The starting design was a nanobody that lay against a largely helical face of a phage tail assembly protein from Leifsonia. Its sequence and the target's, which may represent just one domain, are numbered sequentially, without an antibody numbering scheme.

Target: MAEIDITPAEKREPLIINYGEMRVGPLPGSAPSELLTIIDSIPKPKVMAGKQKESYENLVASATGSFLYDRVIPADQKALLDLDDIRLILPAWMKYVKLGES

Starting nanobody: QVQLQESGGGLVQAGGSLRLSCTASGRTSSILLDGWFRQAPGKDREFVAAITRSLGETDNAGSVKGRFTISRDNAKNTVYLQMNSLKPEDTAVYYCAALFADRGRPPNVDLYWGQGTQVTVSS

A model of the two together, with the target as the first chain:
């Protein structure tokens, strides 16, 4: 009989981002599995370099930002935030959950 | 769960313009992002442009930046690709795509594709 052990990844504390006078969050401290699956679904160029790599990374960022706004940000906060706000919040959250680092 | 129908392809002279349309049906409320890809004969499918559903953020591949504009009509569930200053190297089959993500464990995530529409740019 073969058995394996799978250890769940350790999760960081939820994140609150102080955005001016607004407290955005709580946001997940680790990348949700739905988001990882979304990123995996995005076609990678055969040559991961130059402009093709840049385009791929931008598309991943756009998909991640759409996920953050639609599925992660608390409903009562969504109406207070626009695209410019998300563009500033997203990199901070991605860095915290270690997305986009190879 | 999502069906995509492209239209608007055709033959156009270099320097000309063309607008592609892609209408989505089915469970469109689960779409996070719409996009366009293209595939020239003998080449890999490559990204062209994308637009996010709720906030309307757009993104373009470097090769089409400044010439192509993606936009969306939410009421019609239709995404457009306005192609200006067309070059022969833009000749390809253009595919619309929709990033579908439904909640769950495991997540129900798919990238849906249209059938493709031919764009041919003559010298």
């Amino acid at each position: 009989m073969a058995e394996i052990d799978i250890t769940p990844a350790e999760k960081r504390e939820p994140l609150i981002i102080n955005y001016g006078e607004m407290r955005v969050g709580p946001l997940p401290g680790s990348a949700p599995s739905e988001l990882l699956t979304i990123i995996d679904s995005i076609p990678k160029p055969k040559v991961m370099a130059g402009k093709q790599k840049e385009s791929y990374e931008n598309l991943v960022a756009s998909a991640t930002g759409s996920f953050l706004y639609d599925r992660v940000i608390p409903a009562d906060q969504k109406a207070l935030l626009d695209l410019d706000d998300i563009r500033l919040i997203l990199p901070a959250w991605m860095k915290y959950v270690k997305l986009g680092e190879s | 769960q999502v069906q995509l129908q492209e239209s608007g392809g055709g033959l156009v002279q270099a320097g000309g313009s063309l607008r592609l349309s892609c209408t989505a049906s089915g469970r469109t409320s689960s779409i996070l992002l719409d996009g366009w890809f293209r595939q020239a004969p003998g080449k890999d499918r490559e990204f062209v442009a994308a637009i996010t559903r709720s906030l309307g953020e757009t993104d373009n591949a470097g090769s089409v930046k400044g010439r192509f504009t993606i936009s969306r009509d939410n009421a019609k569930n239709t995404v457009y690709l306005q192609m200006n200053s067309l070059k022969p190297e833009d000749t390809a089959v253009y595919y619309c795509a929709a990033l579908f993500a439904d909640r769950g464990r495991p997540p129900n995530v798919d990238l849906y594709w249209g059938q493709g529409t031919q764009v041919t740019v003559s010298s």

The nanobody's CDR1 rested on the helix containing target Leu59, Ser66 and Phe67. CDR2 reached from that helix toward target Leu83, Ile86 and Arg87, while CDR3 covered target Glu34, Thr37 and Ile38 and touched Arg71. The framework met a target loop at Pro43 and Lys46. All structures and binding outcomes described here were computed, and none was measured in an experiment. A script chose the substitutions, and each mutant was built from the running best and compared with it.

The first mutant, p.Leu32Val/p.Thr52Asn, was predicted to weaken binding greatly. Binder Leu32 had lain against target Phe67, Asp70 and Arg71, with a backbone hydrogen bond to Ser66, and binder Thr52 had touched target Ser62 and Ser66. Valine has less reach than leucine and asparagine is more polar than threonine, but the mutant could not be placed reliably, so the cause remained open.

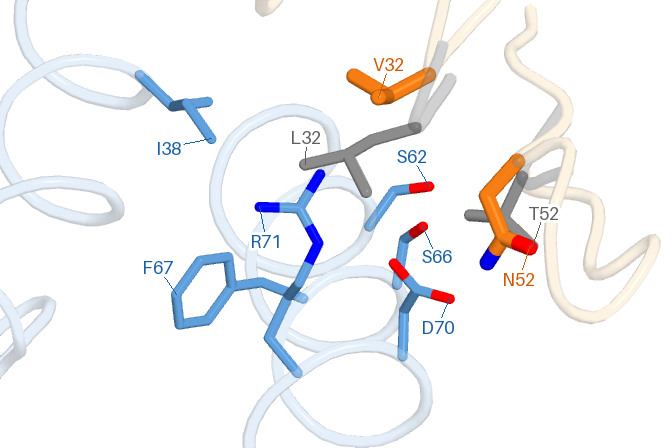
The p.Leu32Val/p.Thr52Asn sites near target Ser62, Ser66, Phe67, Asp70 and Arg71, with old side chains in gray, new ones in orange and target residues in blue. Throughout, dashed lines are the polar contacts of just the one model drawn; only those that persist from model to model count as bonds in the text.

With p.Arg53Met/p.Leu99Arg, the modelled interface deteriorated sharply, and no dependable binding geometry emerged. Binder Arg53 had only grazed target Ser66, whereas binder Leu99 had packed against target Ile38. Bringing a charge to that hydrophobic contact was the more plausible problem.

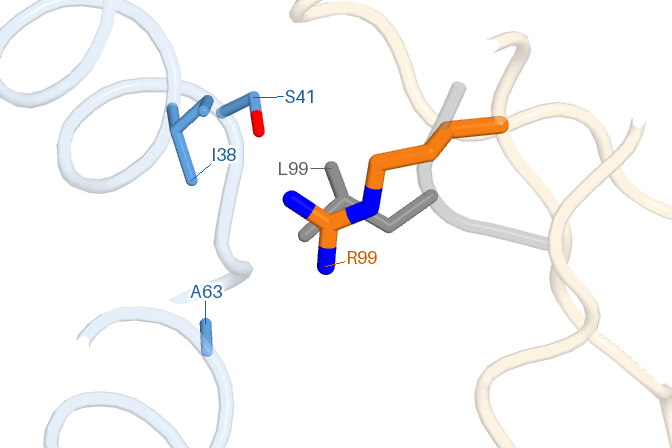
The p.Leu99Arg substitution near target Ile38, Ser41 and Ala63, with the mutant overlaid on the earlier pose.

The mutant p.Leu32Ile/p.Ala101Glu brought a large predicted loss of binding. Its orientation was uncertain, leaving only the old contacts to reason from. Isoleucine branches closer to the backbone than leucine and may have fitted poorly beside target Phe67. Glutamate put a charge where binder Ala101 had touched the nonpolar target Ile38.

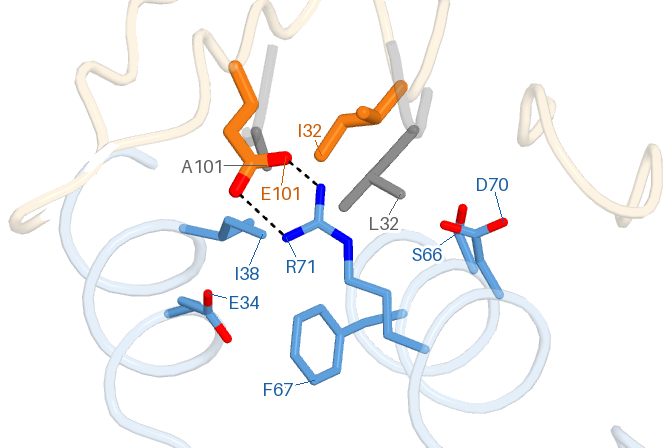
The p.Leu32Ile/p.Ala101Glu sites among target Ile38, Ser66, Phe67 and Arg71.

With p.Ser30Asp/p.Ala101Val, the modelled interface improved, and this mutant became the running best. Binder Val101 kept alanine's contact with target Ile38 and its backbone hydrogen bond to Arg71, and added packing against Phe67 and Arg71. A slightly larger hydrophobic group probably filled spare room there. Binder Asp30, like the serine before it, only brushed target Arg71, although its charge was complementary. Either substitution could have contributed.

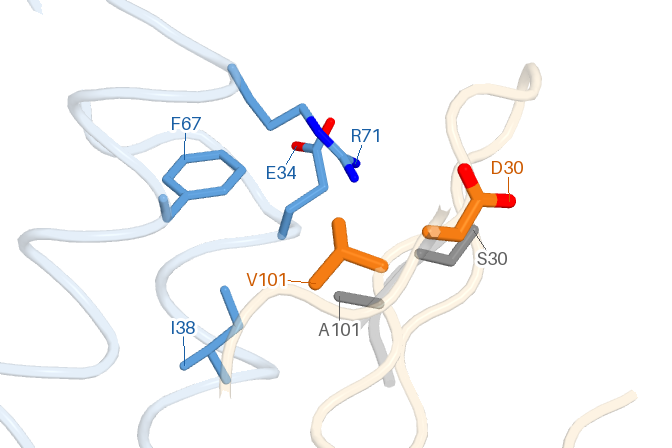
The p.Ser30Asp/p.Ala101Val sites with target Glu34, Ile38, Phe67 and Arg71.

Introducing p.Ser54Thr/p.Pro107Gln left predicted binding essentially unchanged. Binder Thr54 preserved a hydroxyl group, along with serine's hydrogen bond to target Asp70 and packing on Tyr69. Binder Gln107 exchanged proline's packing against target Glu34 for a hydrogen bond. Both appeared tolerated, but neither was carried forward.

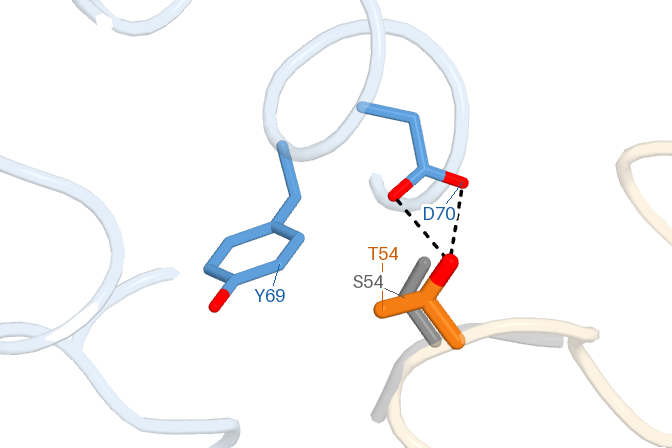
The p.Ser54Thr substitution beside target Tyr69 and Asp70.

The pair p.Leu55Phe/p.Val101Asn was predicted to weaken binding severely, and the complex had no trustworthy arrangement. Binder Leu55 had nestled among target Tyr69, Asp82, Leu83 and Ile86, where a rigid ring may have fitted badly. Asparagine at binder position 101 was close to valine in size but offered a polar amide to the hydrophobic target Ile38 and Phe67.

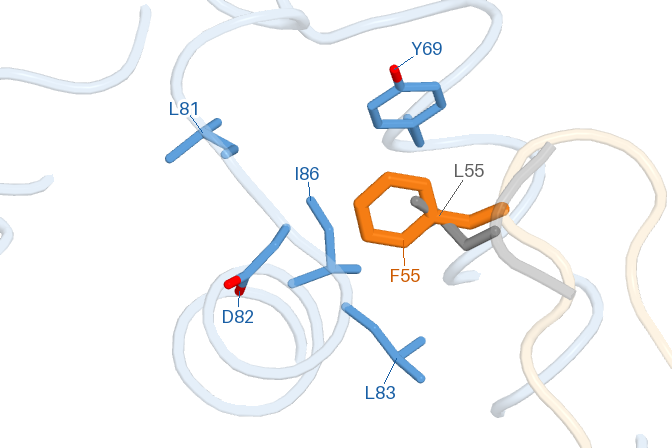
The p.Leu55Phe substitution among target Tyr69, Asp82, Leu83 and Ile86.

For p.Arg53Ser/p.Asn108Gly, the modelled interface held about level, and the running best was retained. Binder position 53 skimmed target Ser66 with either side chain, and position 108 made no lasting contact, though binder Asp59 slipped off target Asn58. Since Arg53 appeared dispensable, the earlier loss with p.Arg53Met/p.Leu99Arg more likely arose at position 99.

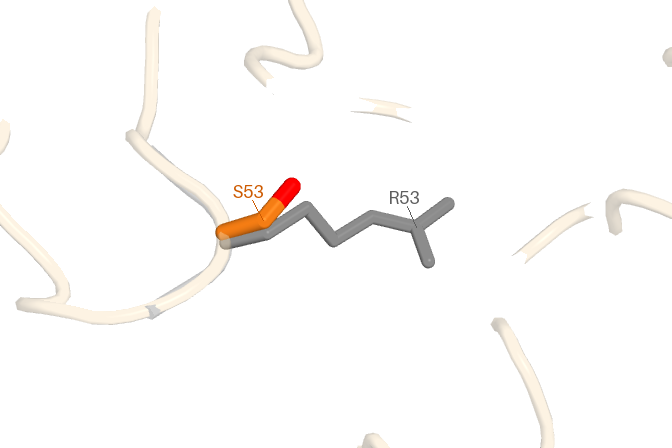
The p.Arg53Ser substitution, with no target residue near enough to be drawn.

Under p.Leu32Val/p.Leu111Phe, the modelled interface deteriorated markedly. Binder Leu32 had packed against target Ser66, Phe67, Asp70 and Arg71, but valine scarcely reached Ser66 and lost the backbone hydrogen bond. Binder Val101 also lost its hold on target Arg71. Binder Phe111 still packed on the target, at Ile42 and Pro43 instead of Ser41 and Pro43, so the shortened residue 32 seemed the likelier cause.

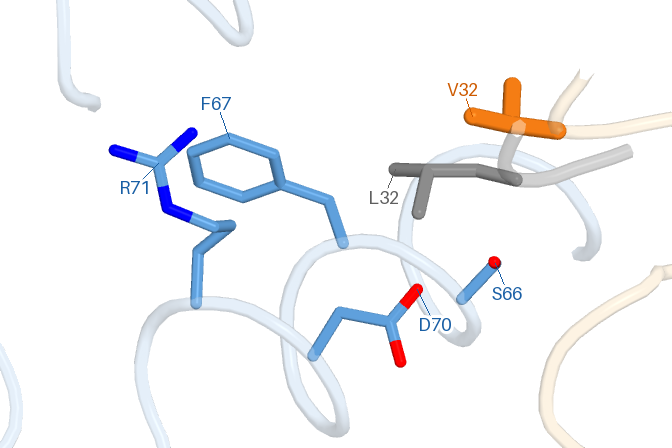
The p.Leu32Val substitution facing target Ser66, Phe67, Asp70 and Arg71.

A steep fall in predicted binding followed p.Leu32Val/p.Leu33Ala. Binder Leu33 had covered target Leu59, Ser62 and Ala63, next to Leu32 on the same target helix. No reliable complex was obtained, but trimming both leucines presumably removed much of CDR1's hydrophobic contact.

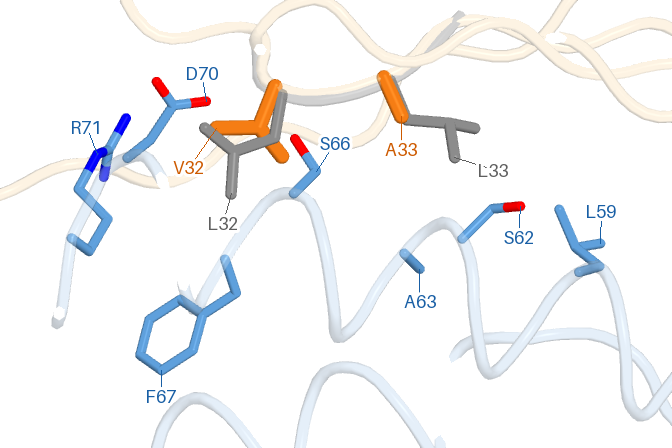
The p.Leu32Val/p.Leu33Ala mutant overlaid on the earlier pose, near target Leu59, Ala63, Ser66 and Phe67.

The combination p.Leu33Tyr/p.Leu99Arg was predicted to weaken binding drastically and left the nanobody's placement unresolved. Tyrosine may have been too bulky for the binder's position over target Leu59 and Ala63. However, arginine again replaced the leucine facing target Ile38, and might have accounted for the loss alone.

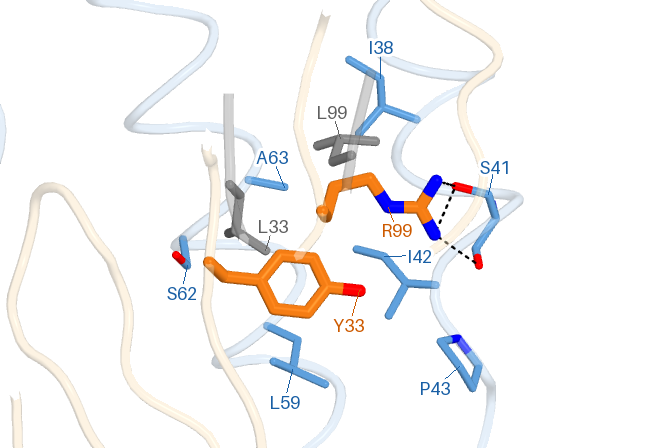
The p.Leu33Tyr/p.Leu99Arg sites near target Ile38, Ile42, Leu59 and Ala63.

With p.Leu32Tyr/p.Ala50Phe, the modelled interface deteriorated greatly. Binder Tyr32 packed on target Ile38, Ala63, Ser66 and Phe67 and hydrogen bonded to the backbone of Ala63 and Phe67, but gave up leucine's contacts with Asp70 and Arg71. Binder Phe50 pressed on target Asn58, Leu59 and Ser62, where alanine had hardly touched Leu59. Meanwhile, binder Leu33 lost target Ser62 and Ala63, and binder Ser54 lost target Tyr69. The rings apparently made their contacts at the expense of the surrounding fit.

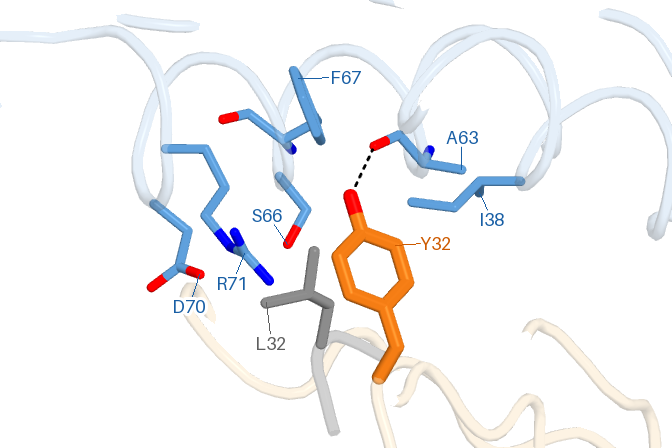
The p.Leu32Tyr substitution among target Ile38, Ala63, Ser66 and Phe67.

The mutant p.Asp34Thr/p.Leu111Met was predicted to strengthen binding, and both substitutions entered the running best. Binder position 34 had no persistent target contact before or after, and Met111 only grazed target Ser41, Ile42 and Pro43, where leucine had packed on Ser41 and Pro43. Elsewhere, binder Asp59 gained a hydrogen bond to target Ser62, while binder Val101 stopped packing on target Arg71. These contacts did not clearly explain the gain. Removing a charge beside binder Leu33 may have helped indirectly.

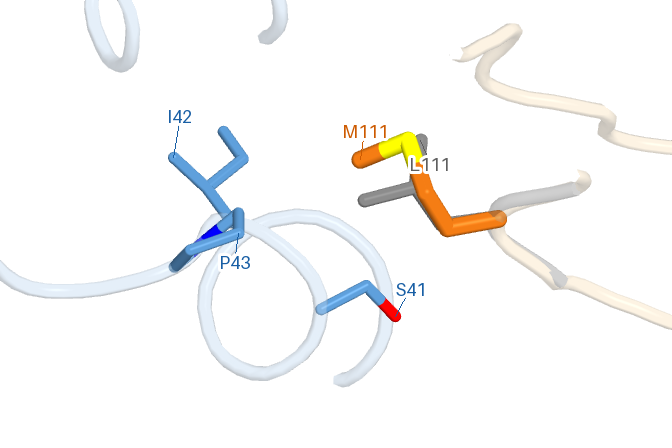
The p.Leu111Met substitution beside target Ser41, Ile42 and Pro43.

Predicted binding barely moved with p.Phe100Ser/p.Pro107Gly, which was not adopted. Binder position 100 stayed clear of the target with either residue. Binder Gly107 replaced proline's packing on target Glu34 with a backbone hydrogen bond, and binder Asp44 formed a salt bridge with target Lys46. As with glutamine earlier, position 107 seemed able to meet that glutamate in more than one way.

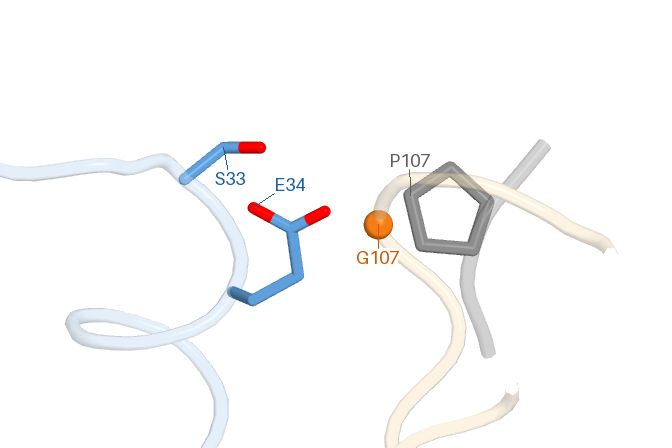
The p.Pro107Gly substitution near target Ser33 and Glu34, with the old binder overlaid on the new pose.

After p.Leu33Val/p.Ser54Met, the modelled interface deteriorated substantially. Binder Val33 kept target Ala63 but no longer reached Leu59 or Ser62. Binder Met54 packed on target Tyr69 and Asp70, but had no hydroxyl to sustain the hydrogen bond to Asp70. Binder Val101 also lost target Phe67. A new salt bridge from binder Arg103 to target Asp70 evidently did not compensate.

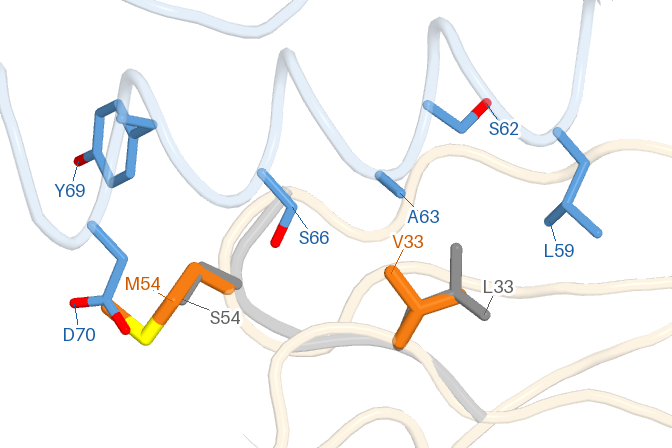
The p.Leu33Val/p.Ser54Met sites along target Leu59, Ser62, Ala63, Tyr69 and Asp70.

The substitutions p.Leu55Gly/p.Leu99Phe were predicted to weaken binding heavily, with no convincing docked arrangement. Glycine removed the binder side chain that had rested on target Tyr69, Leu83 and Ile86, probably leaving that hydrophobic patch uncovered. Phenylalanine remained nonpolar but added bulk beside target Ile38.

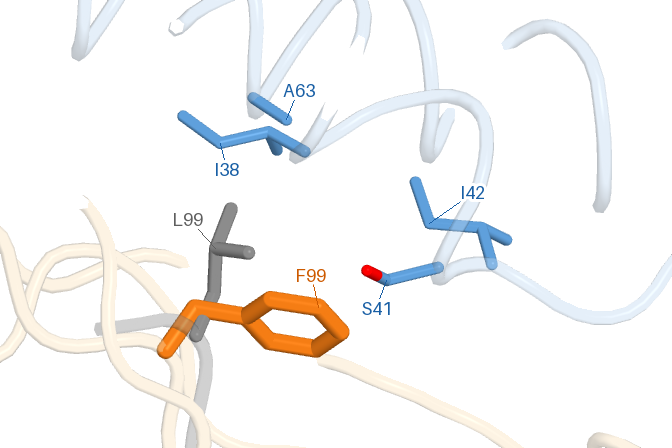
The p.Leu99Phe substitution near target Ile38, Ser41, Ile42 and Ala63.

With p.Thr52Gln/p.Leu99Phe, the modelled interface deteriorated, though less severely. Binder Gln52 still touched target Ser66 and traded packing on Ser62 for a hydrogen bond to its backbone. Binder Phe99 reached target Ile42 as well as Ile38. However, binder Asp30, Leu32 and Leu33 lost contacts with target Arg71, Ser66 and Leu59, respectively, suggesting that the larger side chains displaced CDR1. That Phe99 allowed a defined complex here hinted that losing Leu55 had mattered in the preceding mutant.

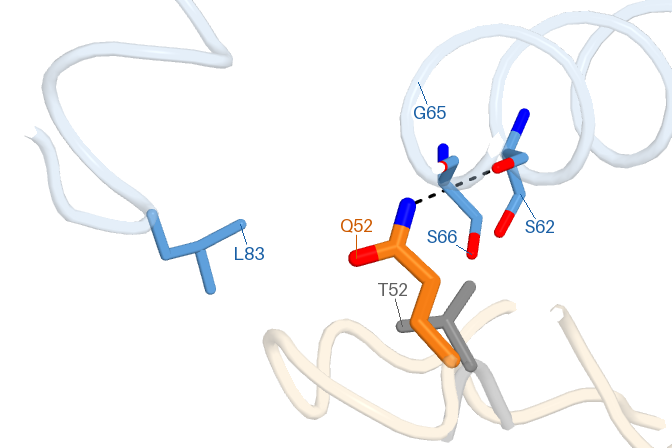
The p.Thr52Gln substitution near target Ser62, Gly65, Ser66 and Leu83.

The best design overall was p.Ser30Asp/p.Asp34Thr/p.Ala101Val/p.Leu111Met. Its interface was modelled with confidence, and it was predicted to bind far more strongly than the starting nanobody. In this complex, binder Asp30 made both a salt bridge and a backbone hydrogen bond with target Arg71.

Final nanobody: QVQLQESGGGLVQAGGSLRLSCTASGRTSDILLTGWFRQAPGKDREFVAAITRSLGETDNAGSVKGRFTISRDNAKNTVYLQMNSLKPEDTAVYYCAALFVDRGRPPNVDMYWGQGTQVTVSS

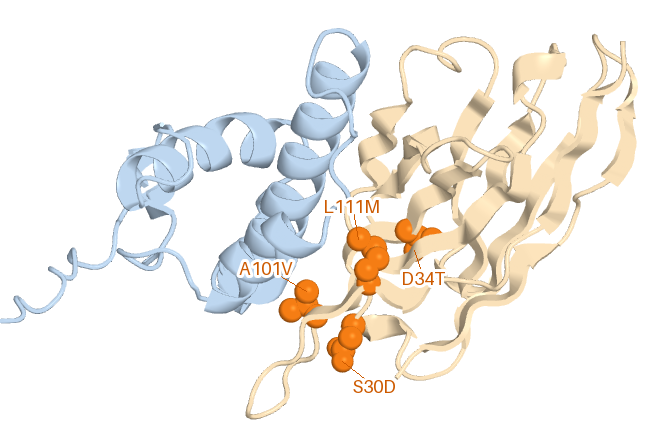
The whole final complex, with the target in pale blue, the binder in pale orange and side chains that differ from the start as orange spheres.

For this target, the predictions favored closely fitting aliphatic side chains at the center of the interface, although paired substitutions made every single-position preference an inference. Binder Leu32 and Leu33 covered the target helix from Leu59 to Asp70, Leu55 met target Tyr69, Leu83 and Ile86, and Leu99 met target Ile38. Every mutant that replaced one of these leucines fared worse, whether the new residue was smaller, differently branched, aromatic or charged. Binder position 101, between target Ile38 and Phe67, appeared to suit valine better than alanine, glutamate or asparagine.

Around that core, the predictions favored small hydroxyl residues: threonine at binder position 52, and serine or threonine at 54 to hydrogen bond with target Asp70. Acidic residues at binder positions 30 and 57 complemented target Arg71 and Arg87. Thr34 and Met111 were favored together for unclear reasons, while binder positions 53, 100, 107 and 108 tolerated change. The changes to avoid were shortening the core leucines, putting charged or polar groups against target Ile38, and adding bulk that gained local contacts while loosening CDR1.